Editing an antibody against a Tsarbombavirus transcription factor

A protein surface that mixes charges with exposed hydrophobic groups poses a chemical problem: a binder must cover the oily parts without stranding a charge away from water. The target here, a transcription factor from an unclassified Tsarbombavirus (possibly one domain of it), offered such a surface across its helices and loops. All structures and outcomes below were computed, so each change in binding is a prediction rather than a measurement.

Target sequence: MAKTGWENYDLETEMSKCNTAQLLMLFKREDDKYSAECGKFVQLHAHLTDAGKAEMEAKCKSLDEGRQRIALRIAELLTKTK

Starting antibody Fv: VH: QVQLQESGAEVMKPGASVKISCKATGYNFNVYDMEWMKQRPGGGLEYIGEIFPATGTAYYNEKFKGKATFTADTSSNTAYMQLSSLTSEDSAVYYCARTLGAESYWGQGTTLTVSS VL: DIELTQSPATLSVTPGDSVSLSCRASQSVVVFLHWYQQKSHEPPRLLIKYAISLQSGIPSRFSGSGSGTDFTLSINSVETEDFGMYFCGQEFGFPFTFGGGTKLEIK

Co-folded model of the target and the binder:
Amino acid sequence: MAKTGWENYDLETEMSKCNTAQLLMLFKREDDKYSAECGKFVQLHAHLTDAGKAEMEAKCKSLDEGRQRIALRIAELLTKTK
Amino acid sequence: QVQLQESGAEVMKPGASVKISCKATGYNFNVYDMEWMKQRPGGGLEYIGEIFPATGTAYYNEKFKGKATFTADTSSNTAYMQLSSLTSEDSAVYYCARTLGAESYWGQGTTLTVSS
Amino acid sequence: DIELTQSPATLSVTPGDSVSLSCRASQSVVVFLHWYQQKSHEPPRLLIKYAISLQSGIPSRFSGSGSGTDFTLSINSVETEDFGMYFCGQEFGFPFTFGGGTKLEIK
Repeated sequence: MAKTGWENYDLETEMSKCNTAQLLMLFKREDDKYSAECGKFVQLHAHLTDAGKAEMEAKCKSLDEGRQRIALRIAELLTKTK
Repeated sequence: QVQLQESGAEVMKPGASVKISCKATGYNFNVYDMEWMKQRPGGGLEYIGEIFPATGTAYYNEKFKGKATFTADTSSNTAYMQLSSLTSEDSAVYYCARTLGAESYWGQGTTLTVSS
Repeated sequence: DIELTQSPATLSVTPGDSVSLSCRASQSVVVFLHWYQQKSHEPPRLLIKYAISLQSGIPSRFSGSGSGTDFTLSINSVETEDFGMYFCGQEFGFPFTFGGGTKLEIK
């Protein structure tokens, strides 16, 4: 599949450079993107072609998975020392 | 209210470097990407790239790799773009912007003139 | 890079006319196409996001349509405050790119 501009981000590499406080800020960034973009998808859904729906769905899924990955990394860091 | 305030106009000689600043107020600077744009005389807009202030991670348009370098100072809520090895092709208005997400905010623009 | 071609380059009209501005992409950008207005000595102002979504505070005489490669910005009954430059921009492919602009000027 062709990459989109929003898929150009290398989230895993960004996360690997972060301490816990920076991961929280990164989570906030991705959560705000998710809320904004997926709110727009809801508004646009009836006006999209099947291809447009598929691309918006892929974007929403990618953002949601990114948020979940960051949350998991935070949990790993907070539980690691015992 | 969100405001992006850029540094003042610059007149530079070829071969020099310049650092343009963008001070953000009215929102949490650390958690939104800051974008940089170039606008040539005649109206053409080009996306240079972006930086995430909390981590300093930057993404560059390949055309501007080696030309532009982004930094951010989270203690002063200020983003910076350095342009190196200036030529007349670098003469333009430069904008910082926050356009990803629901709202669009732009600095007032910094005019750079490079003349020999 | 995805090229955006705007036409016409200049559009001369009188207030009250209705107009359409075209933006064509060199490859599909699905709906990730935005419209901006820019007046002299000002930064761009977002009018429409995702091809059709009118931004808060933008008059309802502005509307957008299209998907894929062909997009249109429409202005019903142009007002004197509408004269200036109009750009399309895409955020589907990296790097993000802009069209060359359409100048809307008074006849």

Residues are numbered sequentially along each chain, not by an antibody convention. Each candidate was built on, and compared with, the best design so far, called the reference.

The first candidate combined heavy-chain T55N and light-chain F92Q. The threonine grazed target E14, C18 and Q22, while the phenylalanine rested on target T4 and E55 and shared a backbone hydrogen bond with G5. Predicted affinity was about the same, so the reference stayed. The asparagine lay against target C18 and the glutamine hydrogen-bonded to K59, perhaps offsetting the lost contacts.

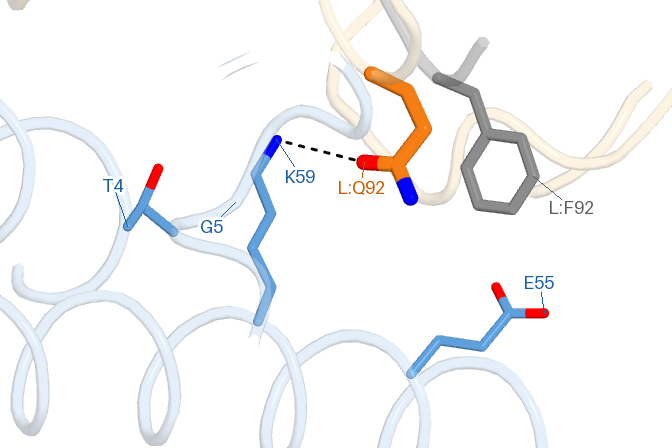
Light-chain F92Q near target T4, G5, E55 and K59, with the old side chain gray, the new one orange and target residues blue. Only one of the repeated predictions is pictured each time, with dashes for its possible hydrogen bonds; the text counts only contacts that most of the models share.

Heavy-chain D33S and T57V replaced an aspartate that formed salt bridges with target R29 and K33 and a threonine that touched target E14. The calculation had no clear preference, and neither edit was kept. The serine only brushed target R29, while the valine still met E14. New contacts from heavy-chain T55 to target E14 and C18 may have compensated for the missing bridges.

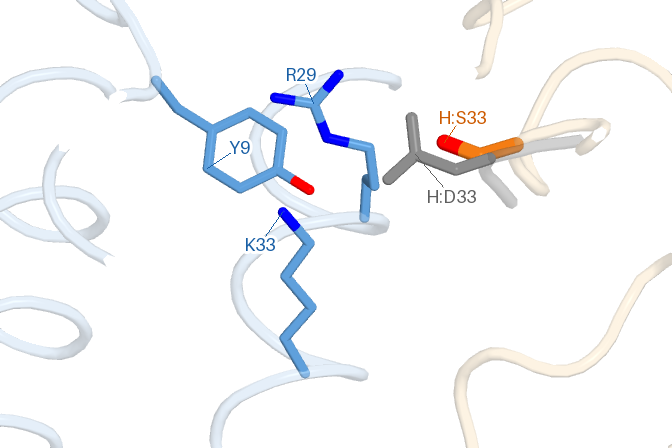
Heavy-chain D33S with target Y9, R29 and K33.

Heavy-chain V31E put an acid in CDR-H1, where valine lay against target M25 and K28. This candidate was predicted to bind better and became the reference. The glutamate kept both contacts and added a salt bridge to target K28. Its methylene groups probably stood in for the valine while its tip paired with the lysine, outweighing a lost hydrogen bond between heavy-chain Y32 and target D32.

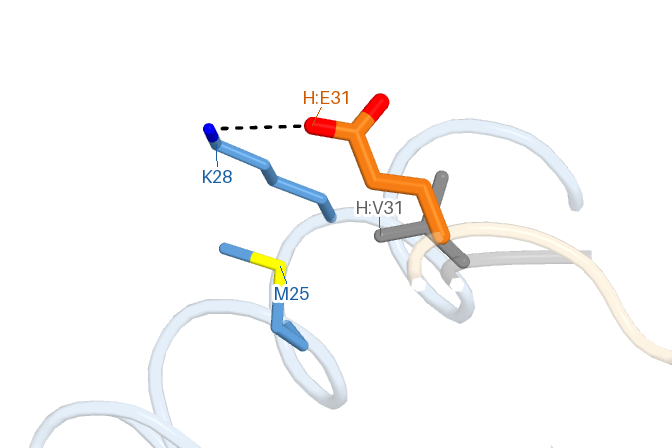
Heavy-chain V31E with target M25 and K28.

Light-chain V30I and F94K changed a valine touching target E55 and M56 and a ring touching target N8 and Y9. Predicted binding hardly moved, and the reference stood. The isoleucine kept the same partners, but the lysine found no lasting one, and heavy-chain E50 lost its hold on target Y9. A new backbone hydrogen bond from light-chain G66 to target H47 may have helped balance this.

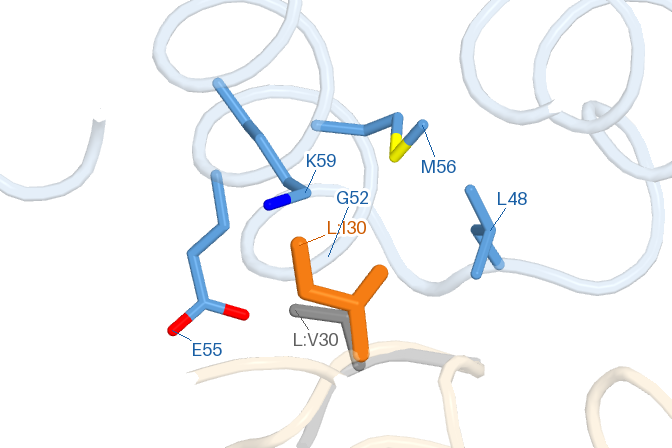
Light-chain V30I with target L48, G52, E55, M56 and K59.

Heavy-chain F52L came with light-chain Y50K. The phenylalanine sat against target M25, L26 and R29, and the tyrosine against target E37 and K40. The pair was strongly disfavored by the calculation, which could not place the antibody reliably. Leucine may have covered its patch less well, or lysine may have been repelled by target K40.

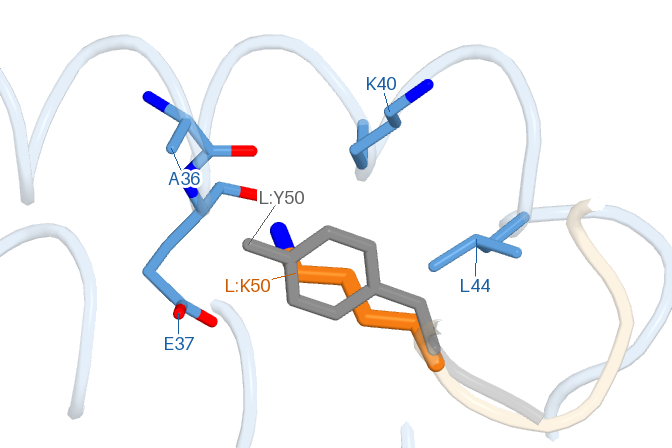
Light-chain Y50K overlaid on the reference pose, with target A36, E37, K40 and L44.

Heavy-chain F52Y and T57K added a hydroxyl to the ring on target M25, L26 and R29 and replaced the threonine beside target E14. Predicted affinity was far lower. No dependable complex emerged, so there was no evidence that the lysine paired with target E14, attractive as those charges might look.

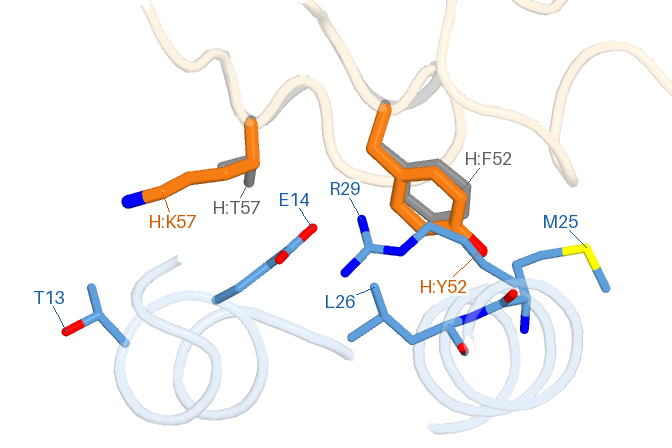
Heavy-chain F52Y and T57K overlaid on the reference pose, with target T13, E14, M25, L26 and R29.

Heavy-chain F52Y was also paired with heavy-chain E50L, which removed a glutamate that touched and hydrogen-bonded to target Y9. This candidate was predicted to bind much worse, and its placement was uncertain. The shared tyrosine came under suspicion, since a hydroxyl is costly to bury without a partner, though it was never tested alone.

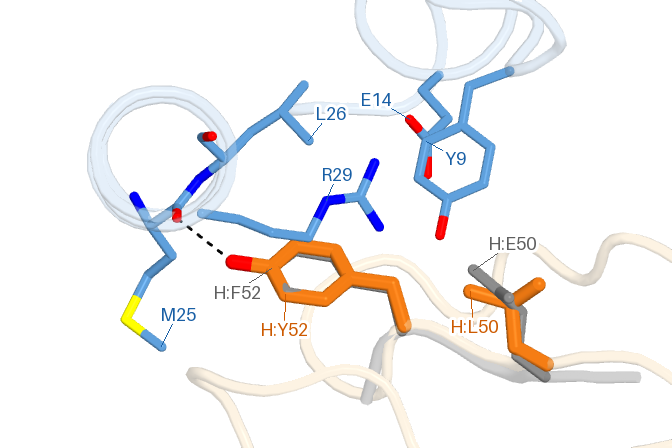
Heavy-chain F52Y and E50L with target Y9, E14, M25, L26 and R29.

Heavy-chain F52M and G101W exchanged the same ring for a flexible side chain and enlarged a CDR-H3 glycine that skimmed target D32 and A36. The calculation strongly disfavored them and settled on no trustworthy arrangement. Methionine may have lacked the ring's flat shape, or tryptophan may have had no room.

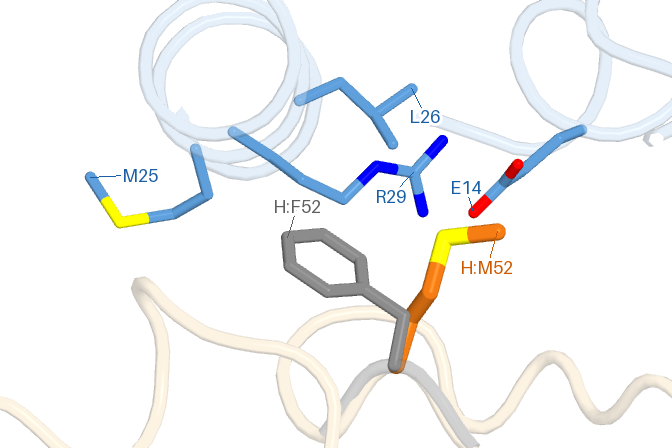
Heavy-chain F52M overlaid on the reference pose, with target E14, M25, L26 and R29.

Heavy-chain E31G and light-chain F32G stripped away the glutamate on target M25 and K28 and a ring on target E37, M56 and K59. Predicted affinity fell. The heavy-chain glycine only grazed target M25 and R29, and the light-chain glycine held no steady contact. Losing both a salt bridge and buried surface was the likely cost.

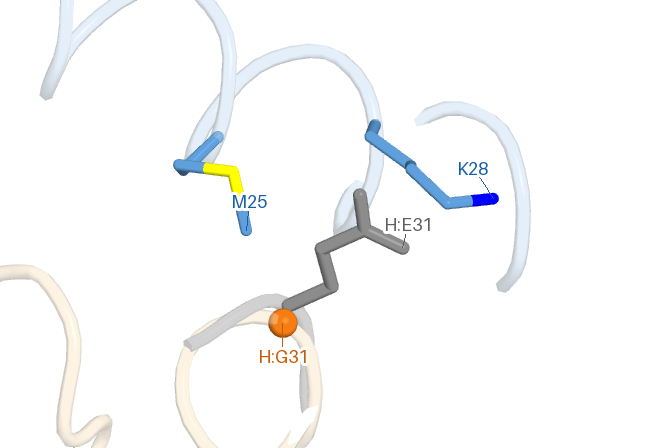
Heavy-chain E31G with target M25 and K28.

Heavy-chain Y32L, made alone, replaced a tyrosine that by then scarcely reached target D32. It was predicted to bind worse. The leucine made no persistent contact, but so small a loss does not explain the result; the ring may have helped shape its loop.

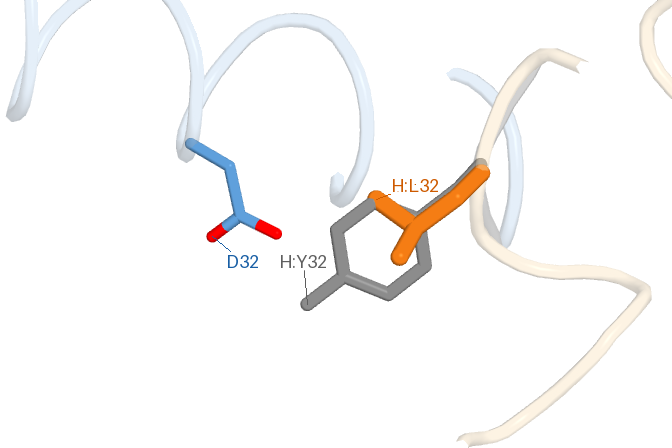
Heavy-chain Y32L with target D32.

Heavy-chain A54I and light-chain F96Y enlarged two residues. The alanine touched target M25 and hydrogen-bonded through its backbone to Q22, while the phenylalanine brushed target Y9. Predicted affinity dropped sharply. The isoleucine lay against target Q22 and M25 without that hydrogen bond, the tyrosine met target G5, and heavy-chain E31 lost its salt bridge. Extra bulk may have shifted the fit.

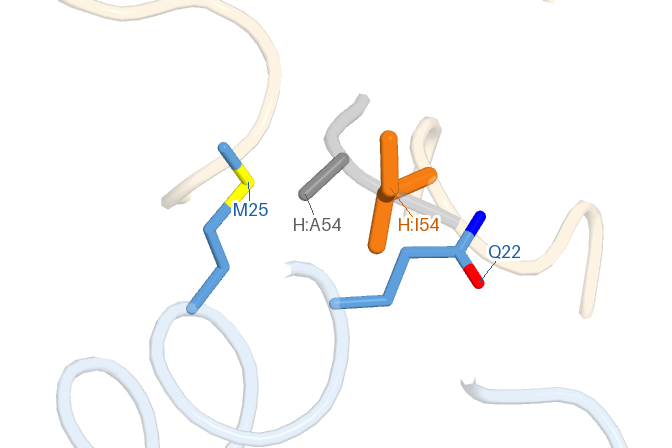
Heavy-chain A54I with target Q22 and M25.

Heavy-chain F52D and light-chain F94V removed the rings on target M25, L26 and R29 and on target N8 and Y9, respectively. The candidate was heavily disfavored by the calculation, with no reliable docking. Every replacement of heavy-chain F52 had now fared this way. Each came with a second edit, but the pattern suggested that the patch needed phenylalanine itself.

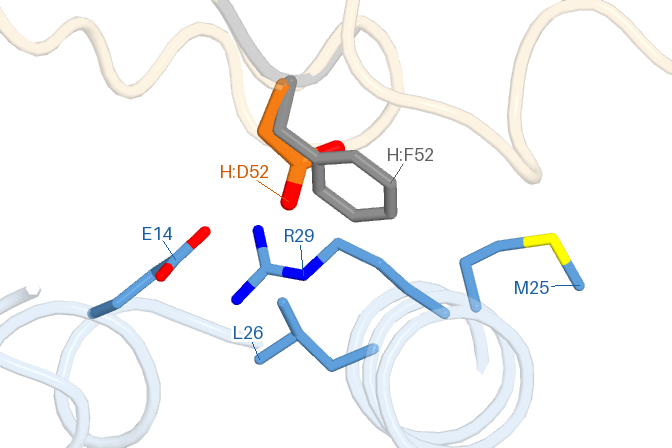
Heavy-chain F52D overlaid on the reference pose, with target E14, M25, L26 and R29.

Light-chain E91N and G93N placed two amides in CDR-L3. The glutamate had grazed target W6 and K59, and the glycine target G5 and N8. Predicted affinity was higher, and both edits entered the reference. Light-chain N93 rested on target G5 and hydrogen-bonded to its backbone, while light-chain N91 lightly touched target E37 and K59. The new bond may have helped, as may removing an acid that had sat near target E37 in the starting design.

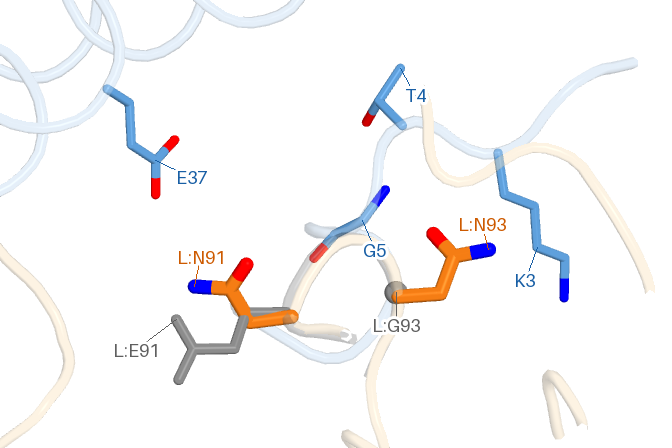
Light-chain G93N and E91N with target K3, T4, G5 and E37.

Heavy-chain A102L and light-chain F92G altered an alanine whose backbone hydrogen-bonded to target D32 and a ring then lying on target T4. The calculation disfavored the pair. The leucine reached target A36 but gave up the hydrogen bond, and the glycine formed a backbone bond with target G5. Heavy-chain N30, Y32 and T55 also lost contacts, suggesting that the losses outweighed the gains.

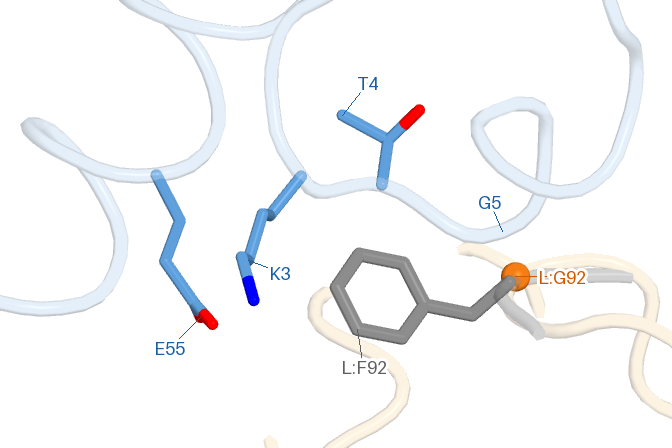
Light-chain F92G with target K3, T4, G5 and E55.

Heavy-chain T57Y and light-chain F94L changed the threonine on target E14 and a phenylalanine that touched target Y9 and hydrogen-bonded through its backbone to N8. The candidate was favored by the calculation and became the reference. The tyrosine spread across target Y9, T13 and E14, and the leucine kept the backbone bond while touching target W6, N8 and Y9. Fuller coverage of this aromatic loop probably helped, although neither edit could be credited separately.

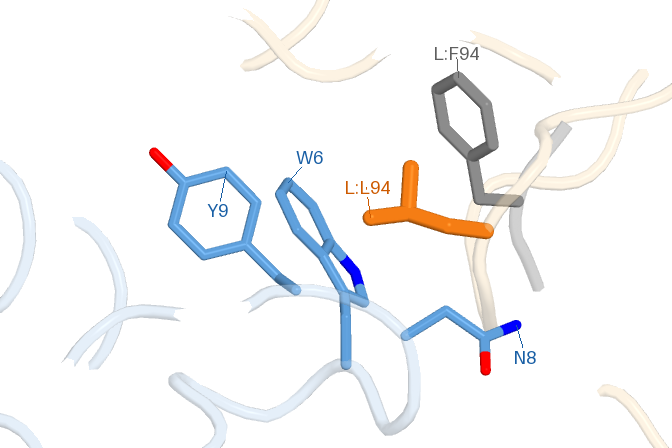
Light-chain F94L with target W6, N8 and Y9.

Heavy-chain T55H and light-chain V30N replaced a threonine that touched target C18 and hydrogen-bonded to E14, and a valine set against target L48, G52, E55 and M56. Predicted affinity was much lower, and the binding geometry was unresolved. Histidine may have been too large, or an amide too polar for a patch that had tolerated isoleucine.

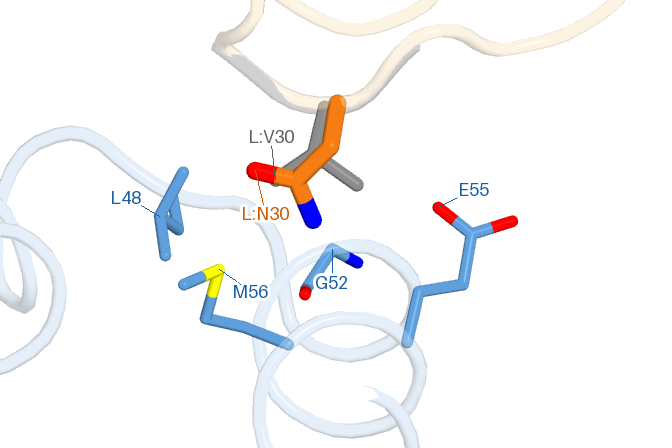
Light-chain V30N overlaid on the reference pose, with target L48, G52, E55 and M56.

Light-chain F92N singly replaced a residue that now lay against target K59 and hydrogen-bonded to it through the backbone. It was predicted to bind worse. The asparagine still hydrogen-bonded to target K59 but no longer covered it, and light-chain S53 lost a bond to target K40. Glutamine had been tolerated in an earlier pair, so side-chain reach may have mattered more than aromaticity.

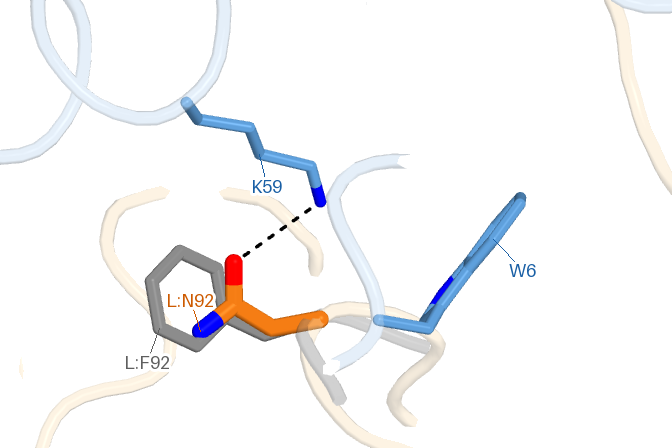
Light-chain F92N with target W6 and K59.

Heavy-chain Y59M and L100W changed a tyrosine on target N8 and Y9 and a leucine on target W6. This candidate was predicted to bind far worse. The methionine kept only target Y9, while the tryptophan reached target W6, K33 and E37. Light-chain G66 and N91 lost backbone hydrogen bonds and light-chain L94 left target Y9, so the large ring may have wedged the light chain away.

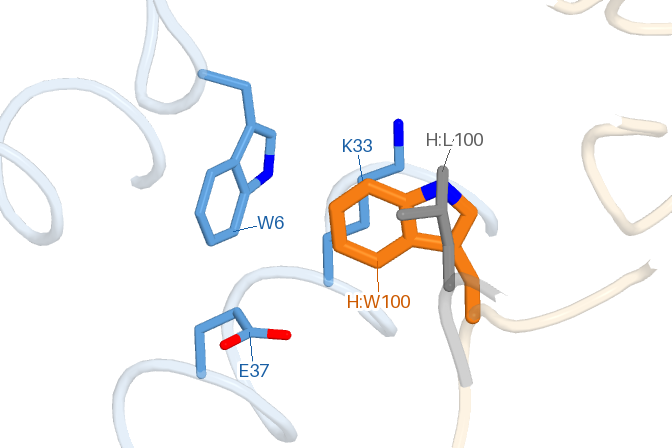
Heavy-chain L100W with target W6, K33 and E37.

The best design overall carried heavy-chain V31E and T57Y with light-chain E91N, G93N and F94L. Its predicted affinity was far higher than at the start, and its interface was modelled with confidence.

Final antibody Fv: VH: QVQLQESGAEVMKPGASVKISCKATGYNFNEYDMEWMKQRPGGGLEYIGEIFPATGYAYYNEKFKGKATFTADTSSNTAYMQLSSLTSEDSAVYYCARTLGAESYWGQGTTLTVSS VL: DIELTQSPATLSVTPGDSVSLSCRASQSVVVFLHWYQQKSHEPPRLLIKYAISLQSGIPSRFSGSGSGTDFTLSINSVETEDFGMYFCGQNFNLPFTFGGGTKLEIK

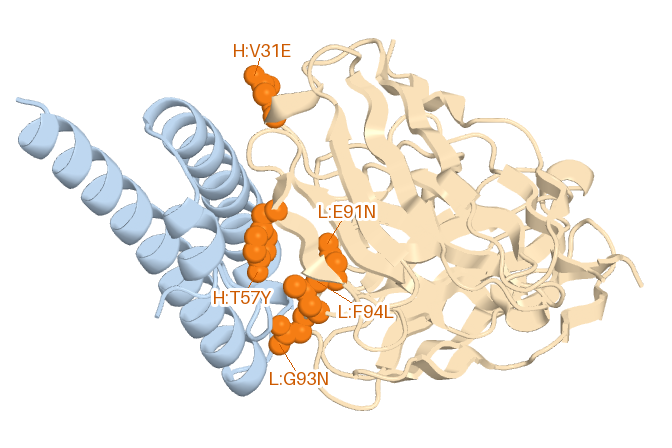
The final complex, with the target pale blue, the antibody pale orange and side chains that differ from the start as orange spheres.

For this target, the predictions favored phenylalanine at heavy-chain 52, against target M25, L26 and R29, with glutamate at heavy-chain 31 to pair with target K28. The heavy-chain D33 bridge to target R29 persisted but appeared less essential. Around target W6, N8 and Y9, they favored tyrosines at heavy-chain 57 and 59, leucines at heavy-chain 100 and light-chain 94, and neutral amides at light-chain 91 and 93, which ended up hydrogen-bonded to target W6 and E7. Near target M56 and K59, they favored a branched hydrophobic residue at light-chain 30 and rings at light-chain 32 and 92.

The calculation argued against replacing heavy-chain F52 or Y32 and against shortening light-chain F92. More tentatively, because these edits came in pairs, it argued against bulk at heavy-chain 54, 55 and 100 to 102, a polar residue at light-chain 30, and loss of the ring at light-chain 50.